The target is a CBS domain-containing protein from Actinomycetota: MGTLADIVNPDFLTVAPEDTLGEVAERMTQKNVGAVVVKDFGRLIGILTERDMLRAMAARVHTSDARVRQFMTADPITAGADTDLEQAAQIMLDNGFRHLPVVDGATVLGVVSLRRVLGGRRRKPANEPVSEMAPGSAPAPEAA

The starting binder is an antibody Fv: VH: QVQLQESGPGLVKPSETLSLTCTVSGFSISGKPWHWVRQAPGKGLEWLGVINRKYPTLYNTPFTSRLTISVDTSKNQFSLKLSSVTAADTAVYYCARSGGGEPDHWGQGTLVTVSS VL: EIVLTQSPDFQSVTPKEKVTITCRASQSVSSYLHWYQQKPDQSPKLLIKHASTLESGIPSRFSGSGSGTDFTLTINSLEAEDAATYYCQQGLDAPLTFGQGTKLEIK

This is the structural model for those sequences.
Amino acid sequence: MGTLADIVNPDFLTVAPEDTLGEVAERMTQKNVGAVVVKDFGRLIGILTERDMLRAMAARVHTSDARVRQFMTADPITAGADTDLEQAAQIMLDNGFRHLPVVDGATVLGVVSLRRVLGGRRRKPANEPVSEMAPGSAPAPEAA
Amino acid sequence: QVQLQESGPGLVKPSETLSLTCTVSGFSISGKPWHWVRQAPGKGLEWLGVINRKYPTLYNTPFTSRLTISVDTSKNQFSLKLSSVTAADTAVYYCARSGGGEPDHWGQGTLVTVSS
Amino acid sequence: EIVLTQSPDFQSVTPKEKVTITCRASQSVSSYLHWYQQKPDQSPKLLIKHASTLESGIPSRFSGSGSGTDFTLTINSLEAEDAATYYCQQGLDAPLTFGQGTKLEIK
């Protein structure tokens, strides 16, 4: 059975809580990602998603003034890289999350999308026990 | 316009506590990260720490046991206390505000000399 | 701790020339690399933030580029007032760190 280590992409976007939503939206668009990790000088403090950006638009904020900390999900639920994909999917479905930070202690390894997790666990185990062998591919666009 | 001004004694005896205050005008202190940075004479810049309203204060590793940064929102000030100083702590001390991780507004700096 | 290494340490330059200063990070800082100018007896002044964004009020002869580990500050057509020490700084992870500085002098 695969784990989050098999699908996490280490090339993720990190932002600061005091960055503006406009700057972050631009970087999310350029990097083609649906979620970003929010760090306070290295410390994981939140996650910001496209859904959070939609909330900001609905609130009519000025994106040059509004800050990431105002719209991020603070203190997000995380999972270790050795978490199996079925367990990860259950965590995300039970809590209504589409994006899950993957950590090793205090170190963020990346963010996985629910679509990526569900796609990974549906694969037939081709070579038991080759659970770590599917390094991250680009997330499906919907998973953003 | 945001202005920052360091104040405190310019001379401190070895083993005592260095205490500085940064007075902020033109902006509420509760809205941004606030930093202390120092520069020994003729040397480069050394980051000491940051206080950021809702998050634990962060200190540079060599200073974790003897450095305290605090804020007084009623006076719109934040302060530095560095205990057990030696001559190696002689430096110009700057306070600064940052947006994210980039100090963009700096005080004028104040020289603190540690000498017996 | 993320170490920033600037090159060169010192450069003597003729006015109107193009100046290039590099900064290399020991690990990726994404775009969280900033450039400062410091003149004698003055506080540092932010020139470029997030690798390439010019700070308000800074002359357009200054520009920045790079991402990840390799960054460049460029001064197109050096002016006499640009004689100063320049620092790169990463703001991604504590401890925040500065490069060792690059001193520019006018010939």

The site centres on target F41 and G42, a short loop flanked by the strand residues D40, R43 and I45. Nearby lie the target's T14 to D19 loop and its helical R27. At the start, F41 rests against VH P33, H35, V50 and L58 and VL L96, while its backbone hydrogen-bonds to that of VL A94. Numbering is sequential along each chain and follows no antibody scheme. Nothing here was measured: the structures and the effects on binding are all computed predictions.

The first mutant, VH Y55I, is predicted to reduce binding sharply relative to the starting sequence. This CDR-H2 tyrosine lies against target P17, D40 and I45, and with isoleucine the Fv finds no reliable placement. A short, branched side chain probably cannot cover the same surface as the ring. The start remains the parent sequence, the one on which further mutants are built.

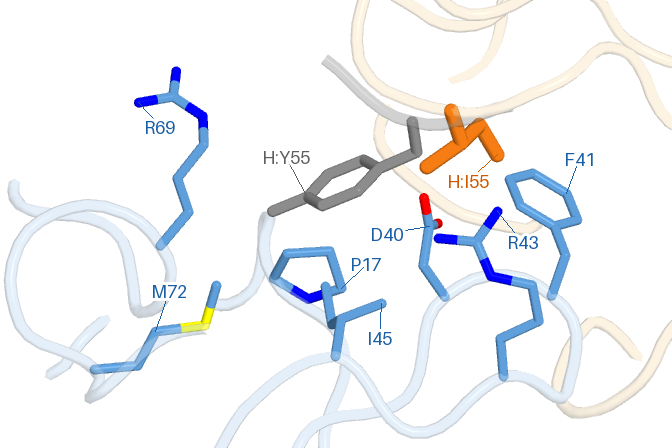
VH Y55I near target P17, D40, R43 and I45, with the old side chain gray, the new one orange and target residues blue. The close-ups each come from a single predicted structure, whose polar contacts are dashed; the text counts only contacts that most of the models share.

Together, VH T57P/VL L92D greatly increase the predicted affinity. VH 57 makes no consistent target contact as either residue. In CDR-L3, the leucine had leaned on target T14 and shared a backbone hydrogen bond with G42, whereas the aspartate only grazes G42. Locally that looks like a loss, but the whole pose shifts. VH Y55 trades target D40 for R43, VL Y32 picks up target A16, and VH K32 escapes the like charge of target R67. Proline may stiffen CDR-H2, or losing the leucine may let the Fv resettle; the two effects cannot be separated. Both mutations enter the parent sequence.

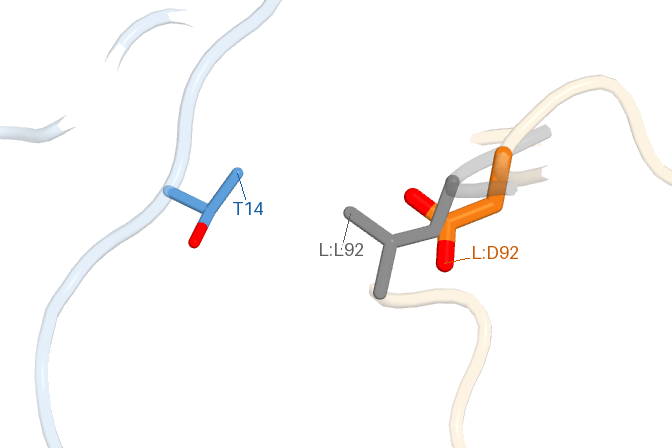
VL L92D beside target T14.

Next is VH N52D, and the computed verdict is an impaired binder. The CDR-H2 asparagine hydrogen-bonds to target D40. Aspartate has almost the same shape, but lacks the amide donor and sets one carboxylate beside another, so repulsion is the likely cause. The asparagine stays.

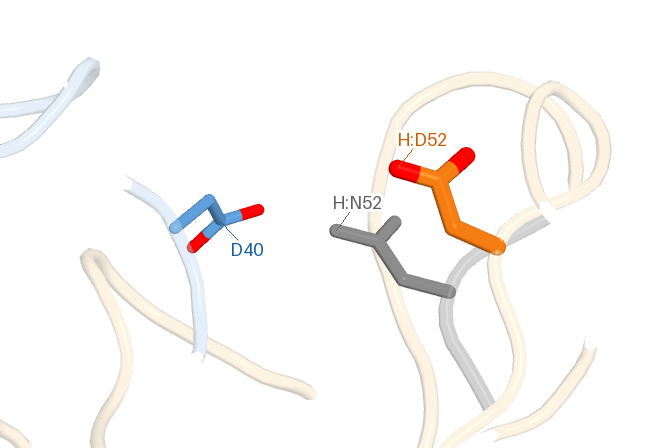
VH N52D beside target D40.

Two prolines are replaced in VH P33A/P56A, and the modelled outcome is a steep decline in binding. In the parent sequence, VH P33 in CDR-H1 touches target F41, and VH P56 in CDR-H2 makes a backbone hydrogen bond to target R43. The mutant has no dependable pose. Alanine could make the same backbone bond, so looser loops are a plausible explanation, though neither mutation can be blamed individually.

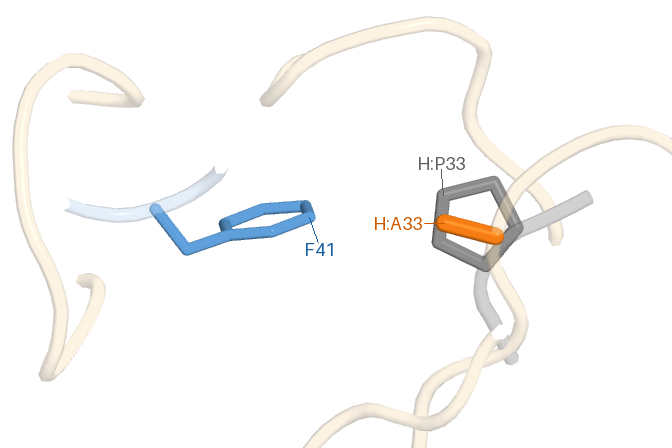
VH P33A beside target F41.

Relative to the parent sequence, VH Y55I/G99E is expected to weaken binding greatly. Isoleucine keeps the contact with target R43 but gives up I45, and CDR-H3 position 99 goes from brushing target E18 to brushing R69. Elsewhere, VH N52 loses its hydrogen bond to target D40, and VH E102 comes close to the similarly charged target E18. Poorer packing and repulsion may both contribute.

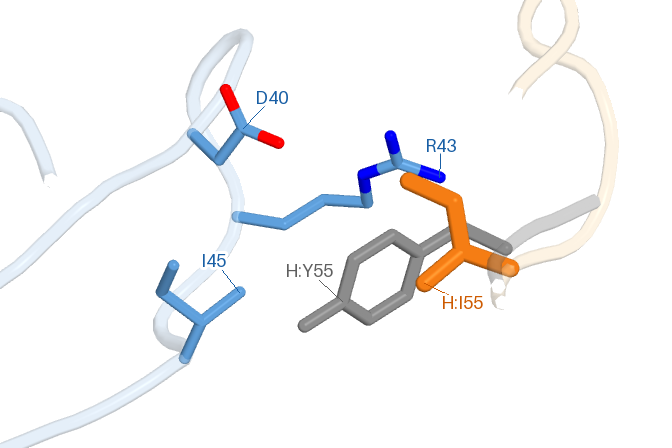
VH Y55I with target D40, R43 and I45.

The VH V50I/S98Y pair lowers the predicted affinity by a wide margin. VH V50 sits against target F41, and VH S98, in CDR-H3, just reaches it. Both replacements are larger, and no convincing complex emerges. They may fill the space the phenyl ring needs, although without a firm pose that remains an inference.

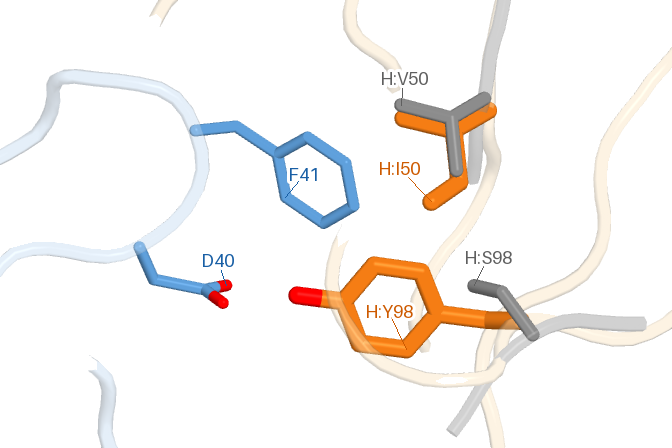
VH V50I/S98Y laid onto the pose of the parent sequence, with target D40 and F41.

For VH Y55N/VL D93I, the prediction is a badly impaired binder. Asparagine removes the ring that lay across target R43 and I45, while isoleucine replaces a CDR-L3 aspartate that only skimmed target F41 and G42. The Fv can no longer be placed with confidence. This fits the earlier losses at VH 55, but the VL mutation may share responsibility.

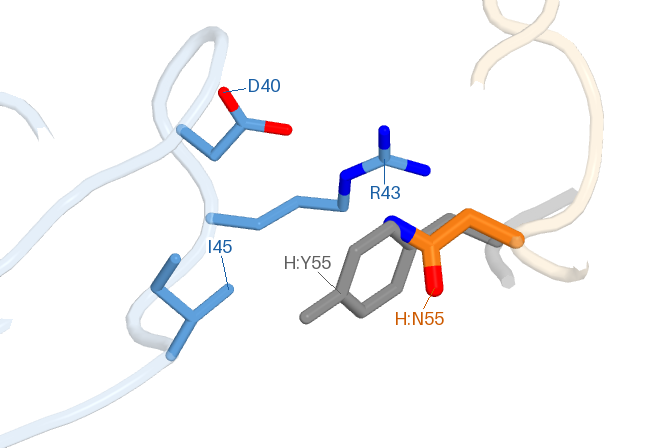
VH Y55N laid onto the pose of the parent sequence, with target D40, R43 and I45.

A single mutation is made in CDR-H3, VH G101T, and the computed outcome is an improvement in binding. Glycine hardly reaches target F41, whereas threonine packs against it. A small, branched side chain appears to fill a gap beside the ring and bury more of it. The mutation is carried forward, joining VH T57P and VL L92D in the parent sequence.

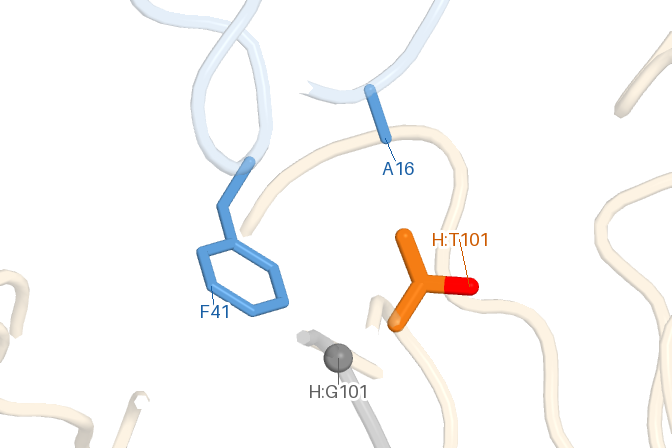
VH G101T with target A16 and F41.

What VH T101F does to predicted binding is reduce it severely. The threonine's contact with target F41 gives way to a complex with no settled pose. With glycine, threonine and phenylalanine now compared, the simplest reading is a space of limited size, which glycine underfills and an aromatic ring overfills. Threonine is kept.

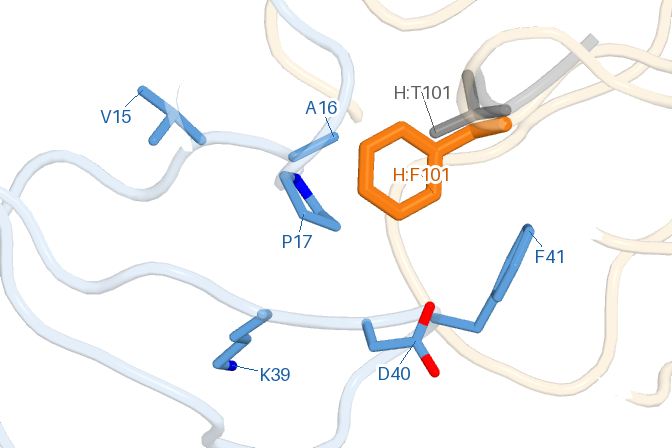
VH T101F laid onto the pose of the parent sequence, near target A16, P17, D40 and F41.

Within CDR-L3, the VL L96P mutation decreases the modelled affinity. Proline still meets target F41, as leucine did, but nearby VL A94 stops packing against that residue. The cost therefore seems indirect, with proline's constrained backbone perhaps reshaping the loop.

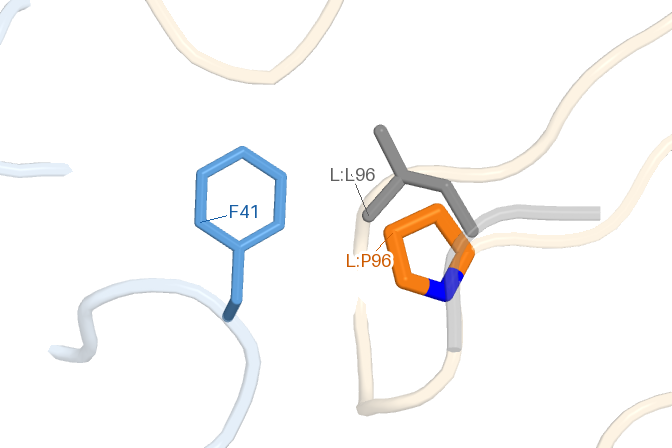
VL L96P beside target F41.

With VH P33I, the computed verdict is an essentially equivalent binder. Isoleucine rests against target F41 just as proline does, suggesting that another aliphatic side chain will serve and the proline ring is dispensable here. The parent sequence keeps its proline.

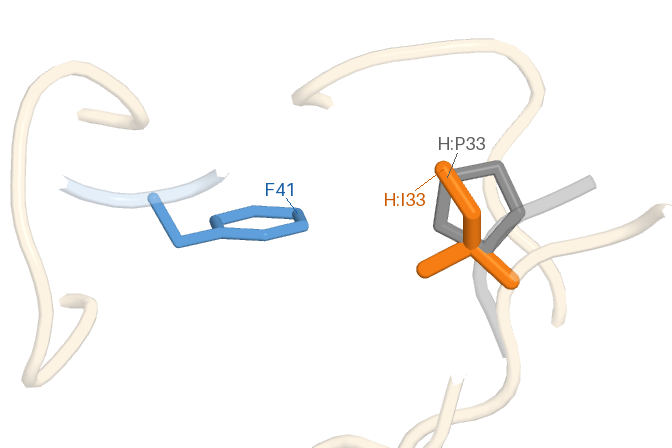
VH P33I beside target F41.

Both chains change in VH P33R/VL D93G, and the predicted result is a decline in binding. Arginine preserves the contact with target F41 and adds salt bridges to E18 and D40. Glycine, like the aspartate before it, only brushes target F41 and G42. These contacts do not explain the loss. The cost of desolvating arginine or a more flexible CDR-L3 might, but this pair cannot distinguish them.

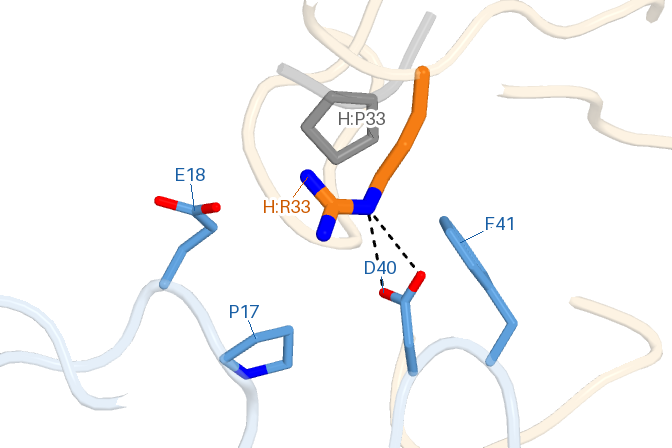
VH P33R with target P17, E18, D40 and F41.

Made alone in the current parent sequence, VH Y55I is predicted to cut binding heavily. Tyrosine spans target R43 and I45, while isoleucine reaches only R43. With no second mutation involved, this is good evidence that the ring's reach across the target strand matters, and that hydrophobicity alone does not replace it.

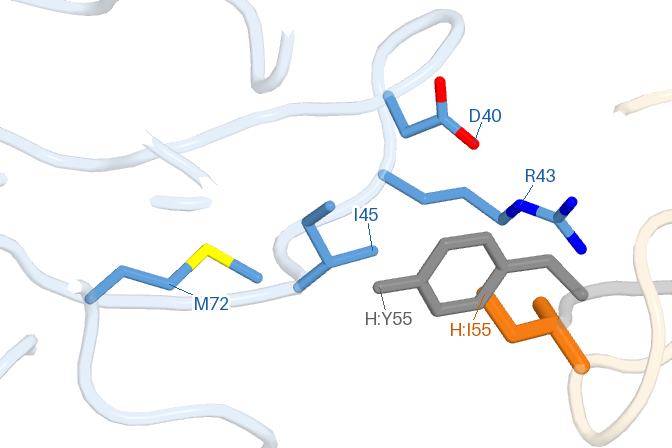
VH Y55I with target D40, R43, I45 and M72.

The VH P56W/VL G91M combination greatly decreases the expected affinity. The proline had supplied a backbone hydrogen bond to target R43, and the CDR-L3 glycine lay at the very edge of target F41. No trustworthy pose remains. Either bulky replacement could distort its loop, and methionine could also crowd F41.

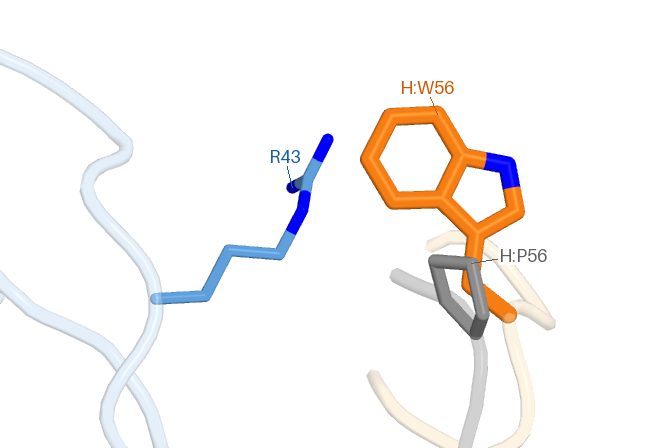
VH P56W beside target R43.

For VL Y32K, in CDR-L1, the prediction is a much poorer binder. The tyrosine lies against target A16 and D19, and hydrogen-bonds to the A16 backbone and to D19 and R27. Lysine exchanges all this for a contact with target T14. The effects spread: VL S30 loses its hydrogen bond to target R27, VH Y55 slips from target R43 back to D40, VH P33 touches target E18, and VH K32 again approaches target R67. Much of this resembles the starting arrangement, so the tyrosine probably helps hold the shifted pose.

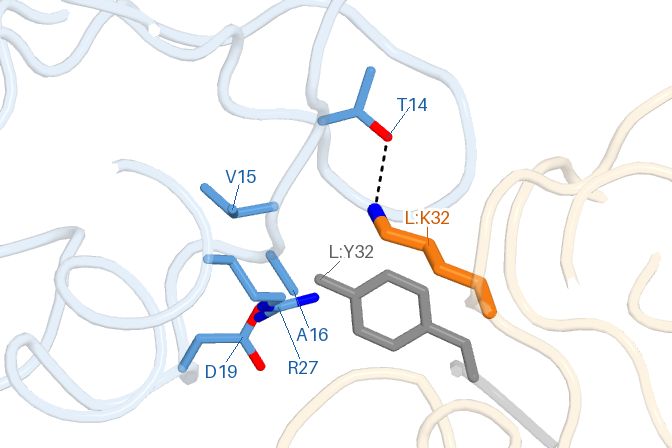
VL Y32K with target T14, V15, A16, D19 and R27.

The mutations VH P33F/Y55I are made together, and modelled binding falls steeply. The original residues contacted target F41 and the R43/I45 patch respectively, and the mutant has no well-defined placement. Since VH Y55I alone is enough for a large predicted loss, this says little about phenylalanine at VH 33.

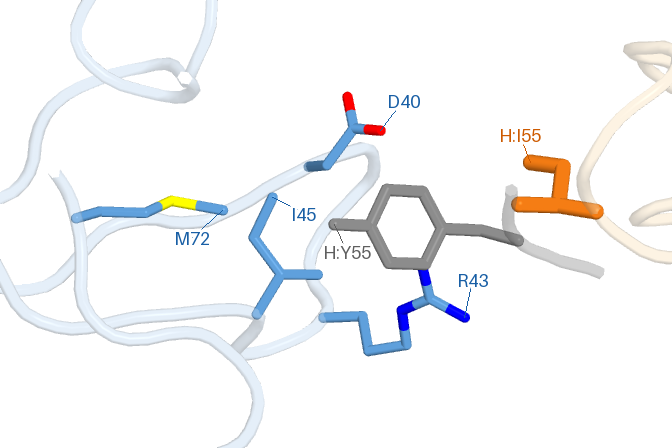
VH Y55I in the double mutant, with target D40, R43, I45 and M72.

The best design of the series carries VH T57P/G101T and VL L92D. It ranks far above the start in predicted binding, with a moderately confident interface. Its sequence is: VH: QVQLQESGPGLVKPSETLSLTCTVSGFSISGKPWHWVRQAPGKGLEWLGVINRKYPPLYNTPFTSRLTISVDTSKNQFSLKLSSVTAADTAVYYCARSGGTEPDHWGQGTLVTVSS VL: EIVLTQSPDFQSVTPKEKVTITCRASQSVSSYLHWYQQKPDQSPKLLIKHASTLESGIPSRFSGSGSGTDFTLTINSLEAEDAATYYCQQGDDAPLTFGQGTKLEIK

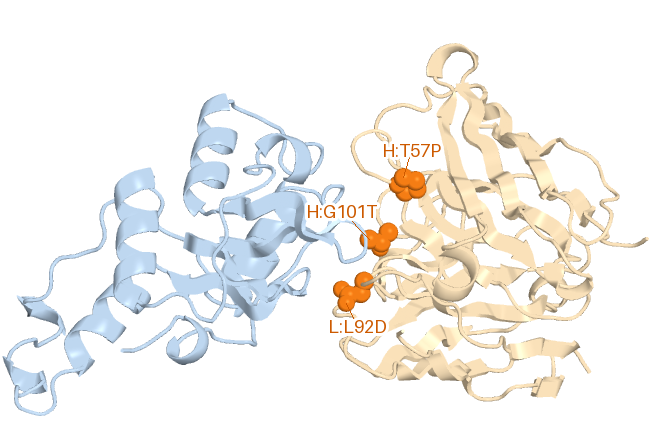
The whole final complex, with the target pale blue, the binder pale orange and side chains that differ from the start as orange spheres.

For this target, the predictions favor a snug, largely nonpolar pocket around F41, built from VH P33, H35, V50, L58 and T101 with VL A94 and L96. VH 33 accepts proline or isoleucine, and VH 101 does best with the modest bulk of threonine. Tyrosines are favored outside the pocket: VH Y55 to span target R43 and I45, and VL Y32 to combine packing and hydrogen bonding around target A16, D19 and R27. Backbone hydrogen bonds from VH P56 to target R43 and from VL A94 to target F41 complete the interface, along with the bond from VL S30 to target R27. VH P57 and VL D92 are favored as a pair, apparently through the pose they allow.

The predictions argue against large side chains in the F41 pocket, proline at VL 96, an acid at VH 52 facing target D40, and the nonaromatic replacements tried for either tyrosine. They also caution that added salt bridges do not guarantee a better design.